The starting design is a helical minibinder of 78 residues that rests its third, fourth and fifth helices against a mostly helical patch of the target, ribosomal RNA small subunit methyltransferase G from Bacteroidota.

Target sequence: MDLILKYFPELTSQQIKHFEQLMLILPRLNERVNVISRKDIAYLEERHILHSLSIAKLLRFDSNARVLDVGTGGGFPGIPLALMFPEASFTLVDSIRKKISLVSEIVEELNLKNVTPVNQRMEQLNLKADFVVSRAVTAFPKLHLWTQKLIEPGSGQSMPNGLISLKGGDLNKELMPFKQQVEVFPLSSWYEESFFSTKMIVYLKK

Starting design: MRLFRRNRRRNPRYARMFLDFLDWLERRYGEDVLREFGDDDDDVFDALFQHFLQFARAMGGNFTLQEFEDYFVEFFLQ

Predicted complex (target, then binder):
Amino acid sequence: MDLILKYFPELTSQQIKHFEQLMLILPRLNERVNVISRKDIAYLEERHILHSLSIAKLLRFDSNARVLDVGTGGGFPGIPLALMFPEASFTLVDSIRKKISLVSEIVEELNLKNVTPVNQRMEQLNLKADFVVSRAVTAFPKLHLWTQKLIEPGSGQSMPNGLISLKGGDLNKELMPFKQQVEVFPLSSWYEESFFSTKMIVYLKK
Amino acid sequence: MRLFRRNRRRNPRYARMFLDFLDWLERRYGEDVLREFGDDDDDVFDALFQHFLQFARAMGGNFTLQEFEDYFVEFFLQ
Repeated sequence: MDLILKYFPELTSQQIKHFEQLMLILPRLNERVNVISRKDIAYLEERHILHSLSIAKLLRFDSNARVLDVGTGGGFPGIPLALMFPEASFTLVDSIRKKISLVSEIVEELNLKNVTPVNQRMEQLNLKADFVVSRAVTAFPKLHLWTQKLIEPGSGQSMPNGLISLKGGDLNKELMPFKQQVEVFPLSSWYEESFFSTKMIVYLKK
Repeated sequence: MRLFRRNRRRNPRYARMFLDFLDWLERRYGEDVLREFGDDDDDVFDALFQHFLQFARAMGGNFTLQEFEDYFVEFFLQ
């Protein structure tokens, strides 16, 4: 919890309790489902929770914002963001039933009212959202092709509606057709830990 | 297919290249390859054409069909 509080000292007591509960619950559930590697589970706070919360350094979701997390996996970035923004609505989608079952157990144990787990393939989604967030390994062009129609035009108080993708490494070829349209935010401008030195947010407004 | 029809008049070269790309794609990966991208054929057609136009614009209009094919395989078909 110290690492999250280093960057988010304004968290309420209830939010701190929720993040502490998440860090207890998820390793236990992961023993059965194995969504996070054995190596990475020791770094849950840094590599999954804090990584997901970098989106909250970029923007704030308005009350009643509809946020869609595609390829949520173990609930990232969706669950940490839902804890941070309890007045926004989060739909967490993954095609793998076992992963959505894990997410559903987390939602139930934390009694989260703003999270809806959905087991569905991305190309079959028929939902409307203000923002799509993703940490999935899917290449950005394919993610855009699947999700562009789901994002409604408009603007929140903080930023225009759009696609927010957590990416890493060399994105030059992947983003070449989008270079005039995307904004890229290095996580190292917010976070000191060396894990984040190659991580970034890619944002494309609708 | 609205985007495509509007661009067919403005840039018939790009429209032809995109149809050739789709023919190549279907011959190489099968007739149902486009279903990976959605259930509505017209929406998928326009979305892929939008991506083709974005690629063409980024290349300054100076590219080969092979270059787009290679980009598509790498980032859409994995």

Every structure here is predicted, and every effect reflects a model's assessment of the interface rather than a measurement. The target residues discussed are all numbered above 100, so lower numbers belong to the binder.

Binder residues F37, A47, L48 and F76 gather around the target's L145, while H51 reaches P141, H144, L145 and F178. Further along, F55, A58, M59 and Y71 cover the target's M176 and P177. Several hydrogen bonds supplement this largely nonpolar contact. Each variant is made from the best design so far, called the parent sequence, and compared with it.

We begin with D39->N/Q54->R/F75->M. In the parent, D39 grazes the target's E123 and Q124, Q54 lies against F178 and hydrogen-bonds to Q181, and F75 covers A139, P141, K173 and E174. For this variant, the predicted binding affinity improves, and all three changes are carried forward. N39 settles against Q124, R54 adds P177 to the glutamine's contacts, and M75 gives up only A139. Binder H51 also trades H144 and L145 for P177. Removing a negative charge near E123 may help, as may the longer side chain at 54, but their effects cannot be separated.

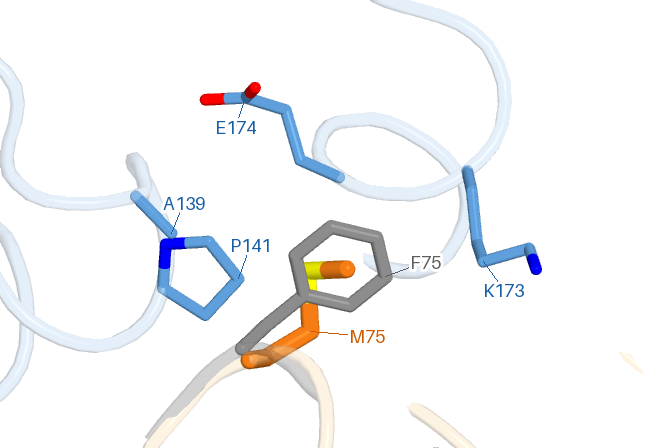
F75->M beside target A139, P141, K173 and E174, with the old side chain in gray, the new one in orange and target residues in blue. Throughout, dashed lines are the polar contacts of just the one model drawn; the text goes by what most predictions agree on, which may be fewer bonds.

In F37->Y/V44->A/E69->R, only F37 starts with steady target contacts, at K142 and L145. The model suggests that these changes leave affinity lower than before, so the parent stays. Y37 exchanges K142 for W146, binder A47 loses L145, and binder E36 ends up near the target's E123. Repulsion between those two acids may contribute to the loss.

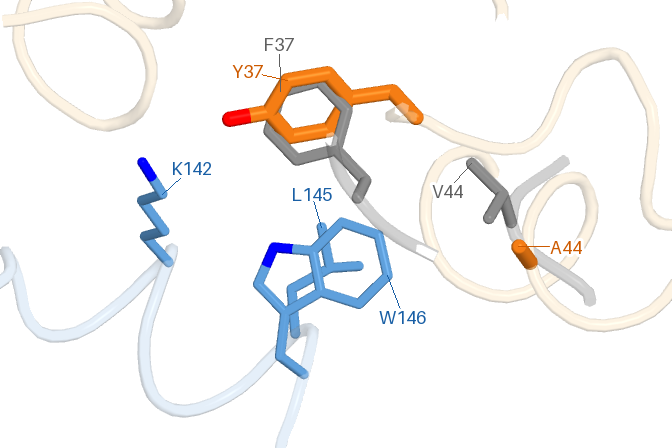
F37->Y and V44->A with target K142, L145 and W146.

M59->N replaces a methionine that rests on the target's M176. The modelled interaction suffers, and the change is dropped. N59 only brushes M176, and binder H51 returns from P177 to H144 and L145. A short polar amide is a poor substitute for methionine in nonpolar packing, which plausibly matters in this sequence background.

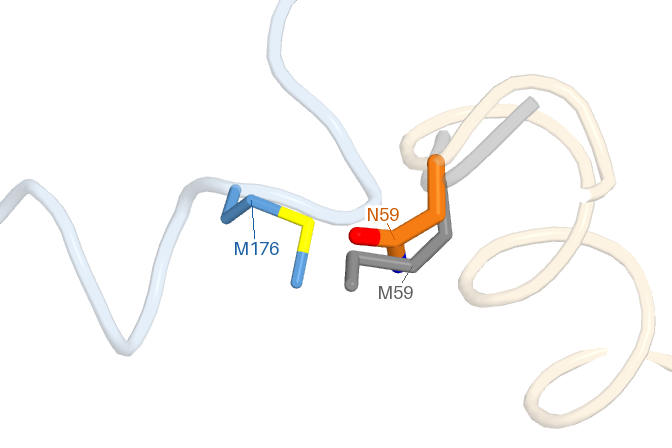
M59->N beside target M176.

R54->M/F76->N alters two interface residues. R54 touches the target's P177, F178 and Q181, while F76 lies against P141, K142 and L145 and makes a backbone hydrogen bond to K142. With both changes in place, predicted binding is weaker than for the parent sequence, which is retained. M54 still reaches the same partners, though without a hydrogen bond, whereas N76 makes only glancing contact with K142 and L145. Losing the aromatic ring is the likelier cause, although it is not tested alone.

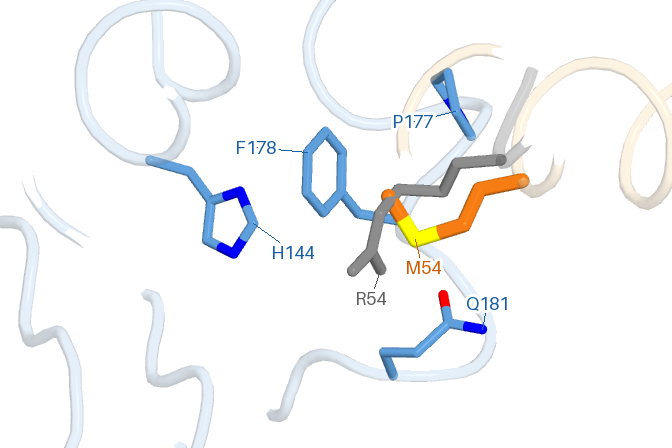
R54->M with target H144, P177, F178 and Q181.

D41->S changes a binder loop residue that has no lasting contact with the target. The computed affinity improves, and this variant becomes the parent. S41 makes no steady contact either, so contacts do not explain the gain. An effect on loop shape or local charge is possible.

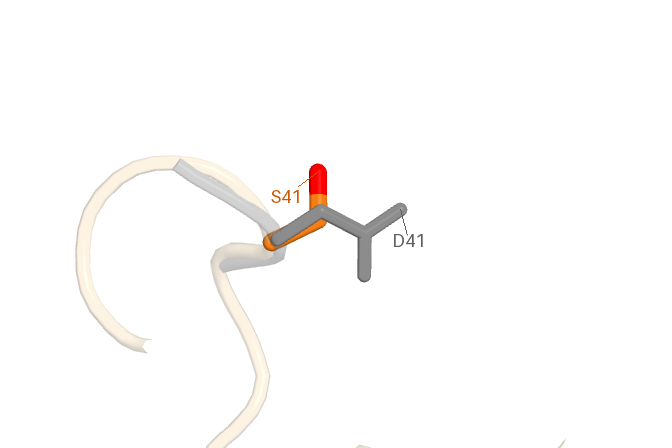
D41->S, with no target residue close enough to draw.

Next comes Q50->S/H51->I/Y71->L. In the parent, Q50 hydrogen-bonds to the target's Q148, H51 sits against P141, P177 and F178, and Y71 also meets P177. The model puts affinity far lower than before, and the variant is discarded. It cannot be placed reliably on the target, so there are no new contacts to read. Flat rings often stack well against prolines, and removing two at once may cost that fit.

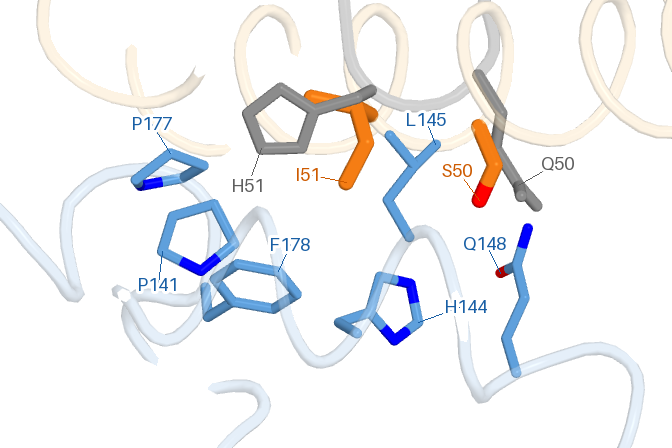
H51->I and Q50->S with target P141, H144, L145, Q148, P177 and F178.

F37->Y/F45->Y adds a hydroxyl to each of two rings: F37, which here touches the target's L145, and F45, which has no steady target partner. The predicted interaction suffers, and neither change is kept. Y37 moves to E123 and W146, binder V44 picks up W146, and binder E36 loses its backbone hydrogen bond to that tryptophan. A hydroxyl at 37 may suit this nonpolar spot poorly, though both Y37 variants so far carry other changes.

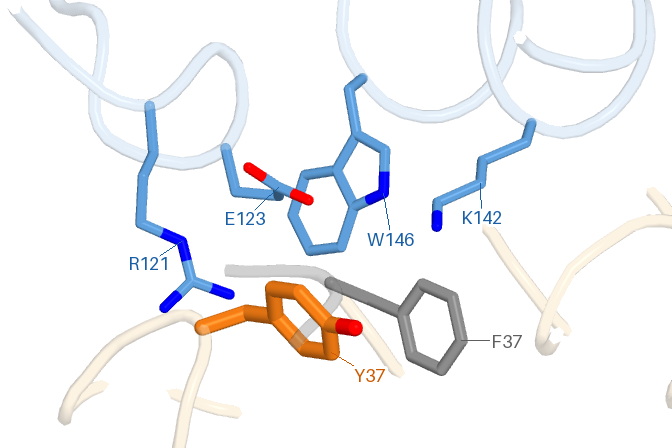
F37->Y with target R121, E123, K142 and W146, the old binder overlaid on the new pose.

G38->V/H51->F replaces a loop glycine that skims the target's E123 and the histidine lying against P141, P177 and F178. With this pair in place, binding is predicted to be stronger than for the parent sequence, and both are carried forward. V38 has no steady contact, and F51 keeps the histidine's partners. Elsewhere, binder E36 swaps its hydrogen bond to W146 for a salt bridge with R121, F37 and V44 gain W146, and A47 and L48 leave L145. Phenylalanine keeps a flat ring while shedding polar nitrogens, which probably suits these nonpolar neighbours. Valine could also contribute by restricting the loop.

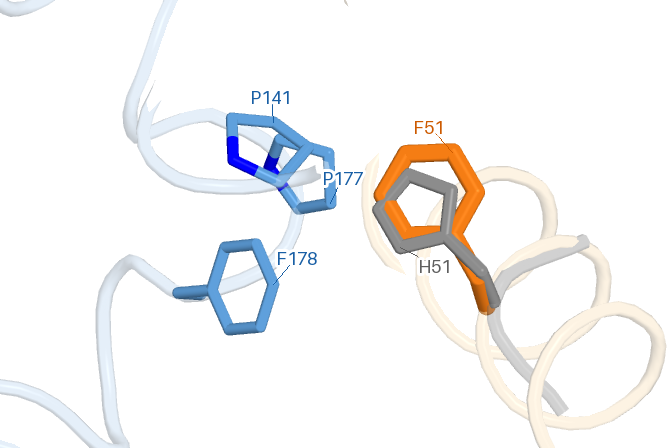
H51->F with target P141, P177 and F178.

M1->R/Y14->E/F52->L changes three residues that make no sustained contact with the target. For this variant, predicted affinity declines sharply, and the parent stands. The model finds no dependable binding arrangement. Direct contacts offer no explanation, but Y14 or F52 might support the binder's own fold.

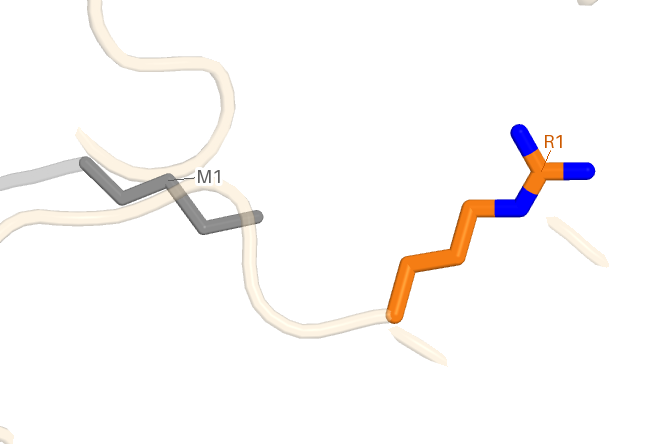
M1->R, with the variant overlaid on the earlier design's pose and no target residue near enough to draw.

In E26->R/R54->M/M59->N, E26 has no steady target contact, R54 lies across P177 and F178 while hydrogen-bonding to Q181, and M59 meets M176. The model suggests that the combination leaves affinity higher than before, making it the new parent. R26 makes no steady contact, M54 keeps P177 and F178 without the hydrogen bond, N59 only brushes M176, and binder A58 gains P177. Notice that M59->N was unfavourable alone, and R54->M was part of an unfavourable pair. Their effects seem to depend on the surrounding sequence, and no single change can take the credit.

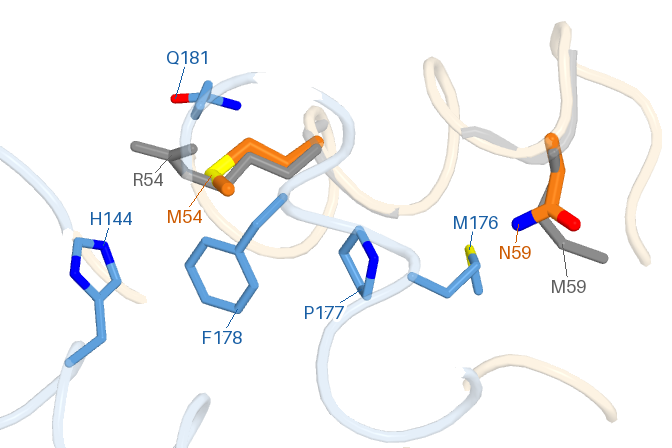
R54->M and M59->N with target H144, M176, P177, F178 and Q181.

Now consider F37->V/Y71->E/E74->D. Binder F37 covers L145 and W146, and E74 forms a salt bridge with K173. Y71 lies against P141, K173 and P177 and hydrogen-bonds to the backbone of K173 and E174. The computed interaction suffers badly, and the variant is set aside. No trustworthy placement emerges. All three side chains become smaller, and a charge replaces a ring beside two prolines, so several contacts may fail together.

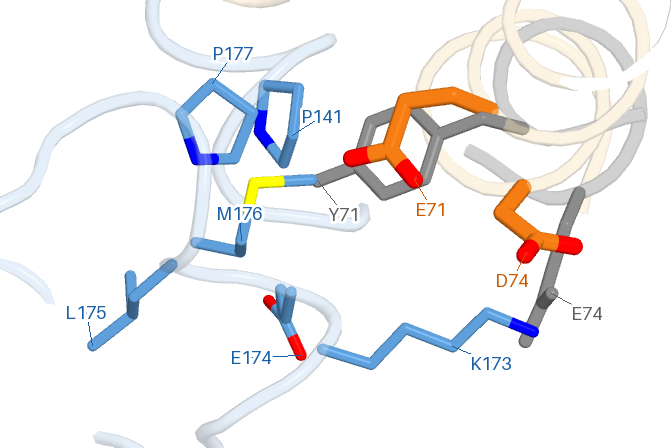
Y71->E and E74->D, overlaid on the earlier design's pose, with target P141 and K173 through P177.

F37->Y/M54->R changes the ring on the target's L145 and W146 and the methionine on P177 and F178. With these in place, expected binding is far weaker than for the parent sequence, which is kept. Again the model cannot settle on a complex. The result fits the earlier doubts about tyrosine at 37, but the arginine could equally be responsible.

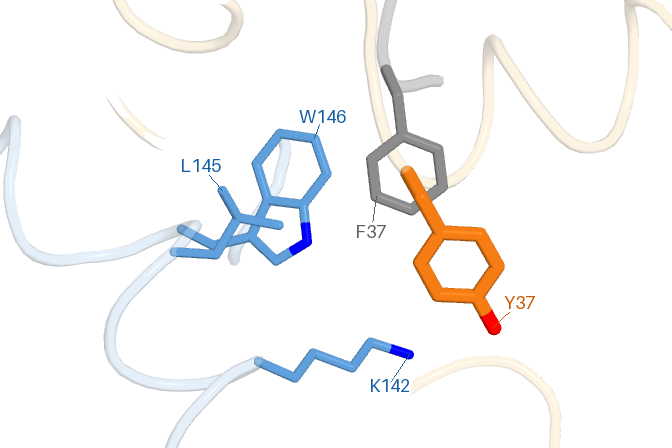
F37->Y with target K142, L145 and W146.

L3->F/N39->G involves two residues without steady target contacts in the current parent. Predicted affinity holds about steady, and the parent is unchanged. Neither new residue engages the target, which suggests some tolerance at both positions.

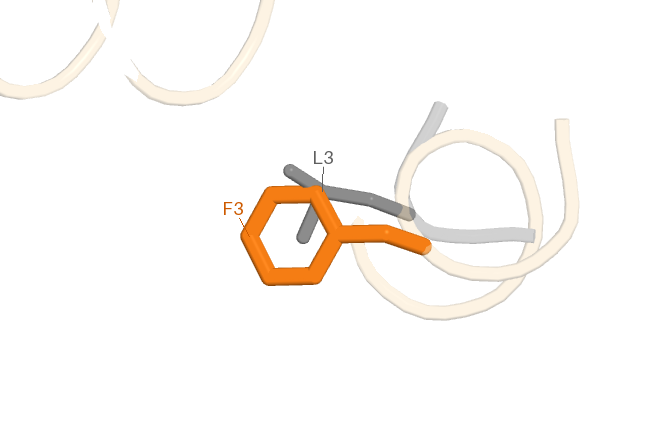
L3->F, with no target residue close enough to draw.

M54->R on its own replaces the methionine lying on the target's P177 and F178. The model suggests that this leaves affinity far lower than before, so M54 stays. The binder shifts, R54 finds no steady partner, and binder A58 loses P177. Methionine appears to help seat this particular sequence, even though earlier parents accommodate arginine. This change alone could also account for the result of F37->Y/M54->R.

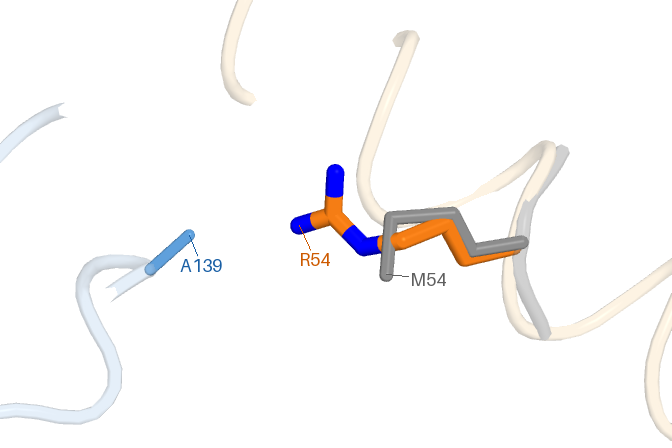
M54->R with target A139, the old binder overlaid on the new pose.

L3->F/V44->A/M54->R combines that same change with ones at L3, which has no steady target partner, and V44, which touches W146. The modelled interaction is essentially unaffected, and the parent is retained. F3 and A44 make no steady contacts, but R54 now lies on P177 and F178 and hydrogen-bonds to Q181. One or both companion changes evidently offset the arginine's cost. A smaller residue at 44 might give their shared helix room to adjust, though the contacts do not establish this.

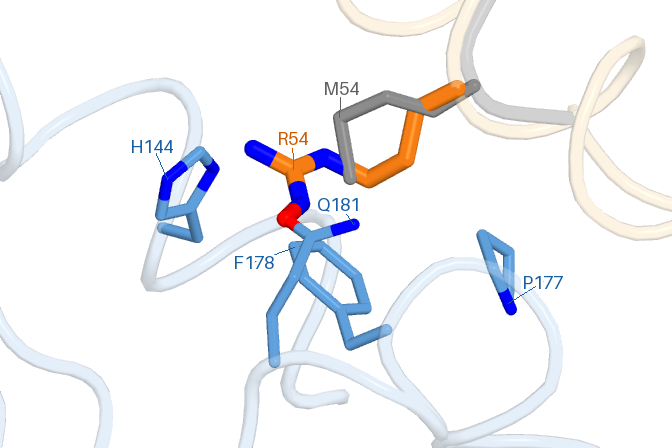
M54->R with target H144, P177, F178 and Q181.

Q50->E puts a charge on a residue that now only grazes the target's Q148. With it in place, predicted binding is about the same as for the parent sequence, and it is not adopted. E50 touches Q148 just as lightly, probably too lightly for the charge to matter.

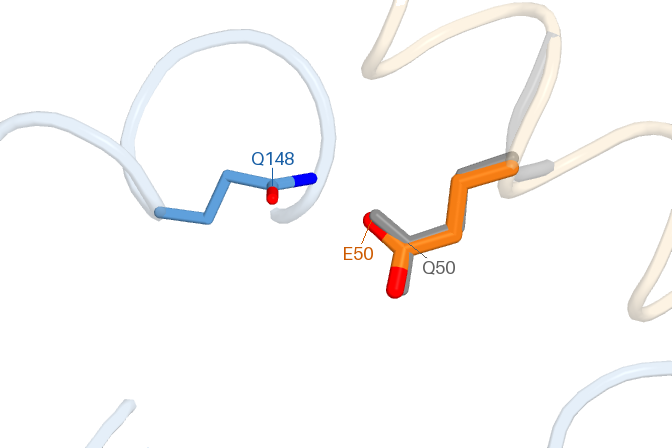
Q50->E beside target Q148.

Y71->H replaces the tyrosine that spans the target's P141, K173 and P177 and hydrogen-bonds to the backbone of K173 and E174. For this variant, computed affinity declines steeply, and Y71 is kept. H71 touches only K173, both hydrogen bonds disappear, and binder A58 loses P177. Being aromatic is apparently not enough here: histidine likely lacks the reach to cover the prolines and bond to the backbone as tyrosine does.

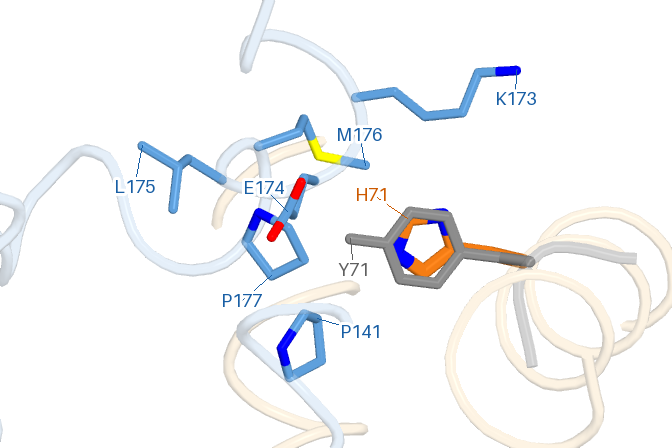
Y71->H with target P141 and K173 through P177.

The best design overall is the parent established by E26->R/R54->M/M59->N. Relative to the start, it carries E26->R/G38->V/D39->N/D41->S/H51->F/Q54->M/M59->N/F75->M. It is predicted to bind far better than the starting design, and its interface is modelled with confidence.

Final design: MRLFRRNRRRNPRYARMFLDFLDWLRRRYGEDVLREFVNDSDDVFDALFQFFLMFARANGGNFTLQEFEDYFVEMFLQ

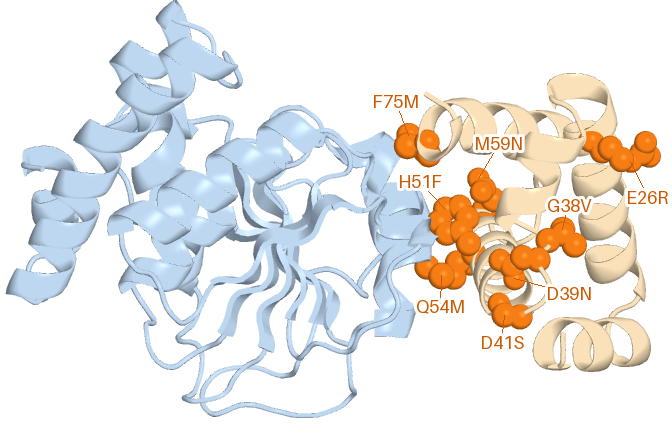
The whole final complex, with the target in pale blue, the binder in pale orange and side chains that differ from the start as orange spheres.

For this target, the predictions favor nonpolar cover over P141, P177 and F178 and over L145 and W146. The clearest preference is for tyrosine at binder position 71, where it both packs and hydrogen-bonds to the target backbone. Phenylalanines at 37, 51 and 76 are also favored, though that evidence comes from combined changes. Position 54 suits a long side chain lying across P177 and F178, with methionine preferred in the final sequence and arginine workable in some backgrounds. Binder V44, F55, A58 and M75 extend the packing, while the acids E36 and E74 pair with the target's R121 and K173.

The predictions argue against shortening Y71 and, less directly, against smaller or more polar residues at 37 and 76 or the loss of the ring at 51. Positions 3, 39 and 50 appear to tolerate the changes tried. Residues without target contacts can still raise or lower predicted affinity, so each change needs to be judged in the sequence that will carry it.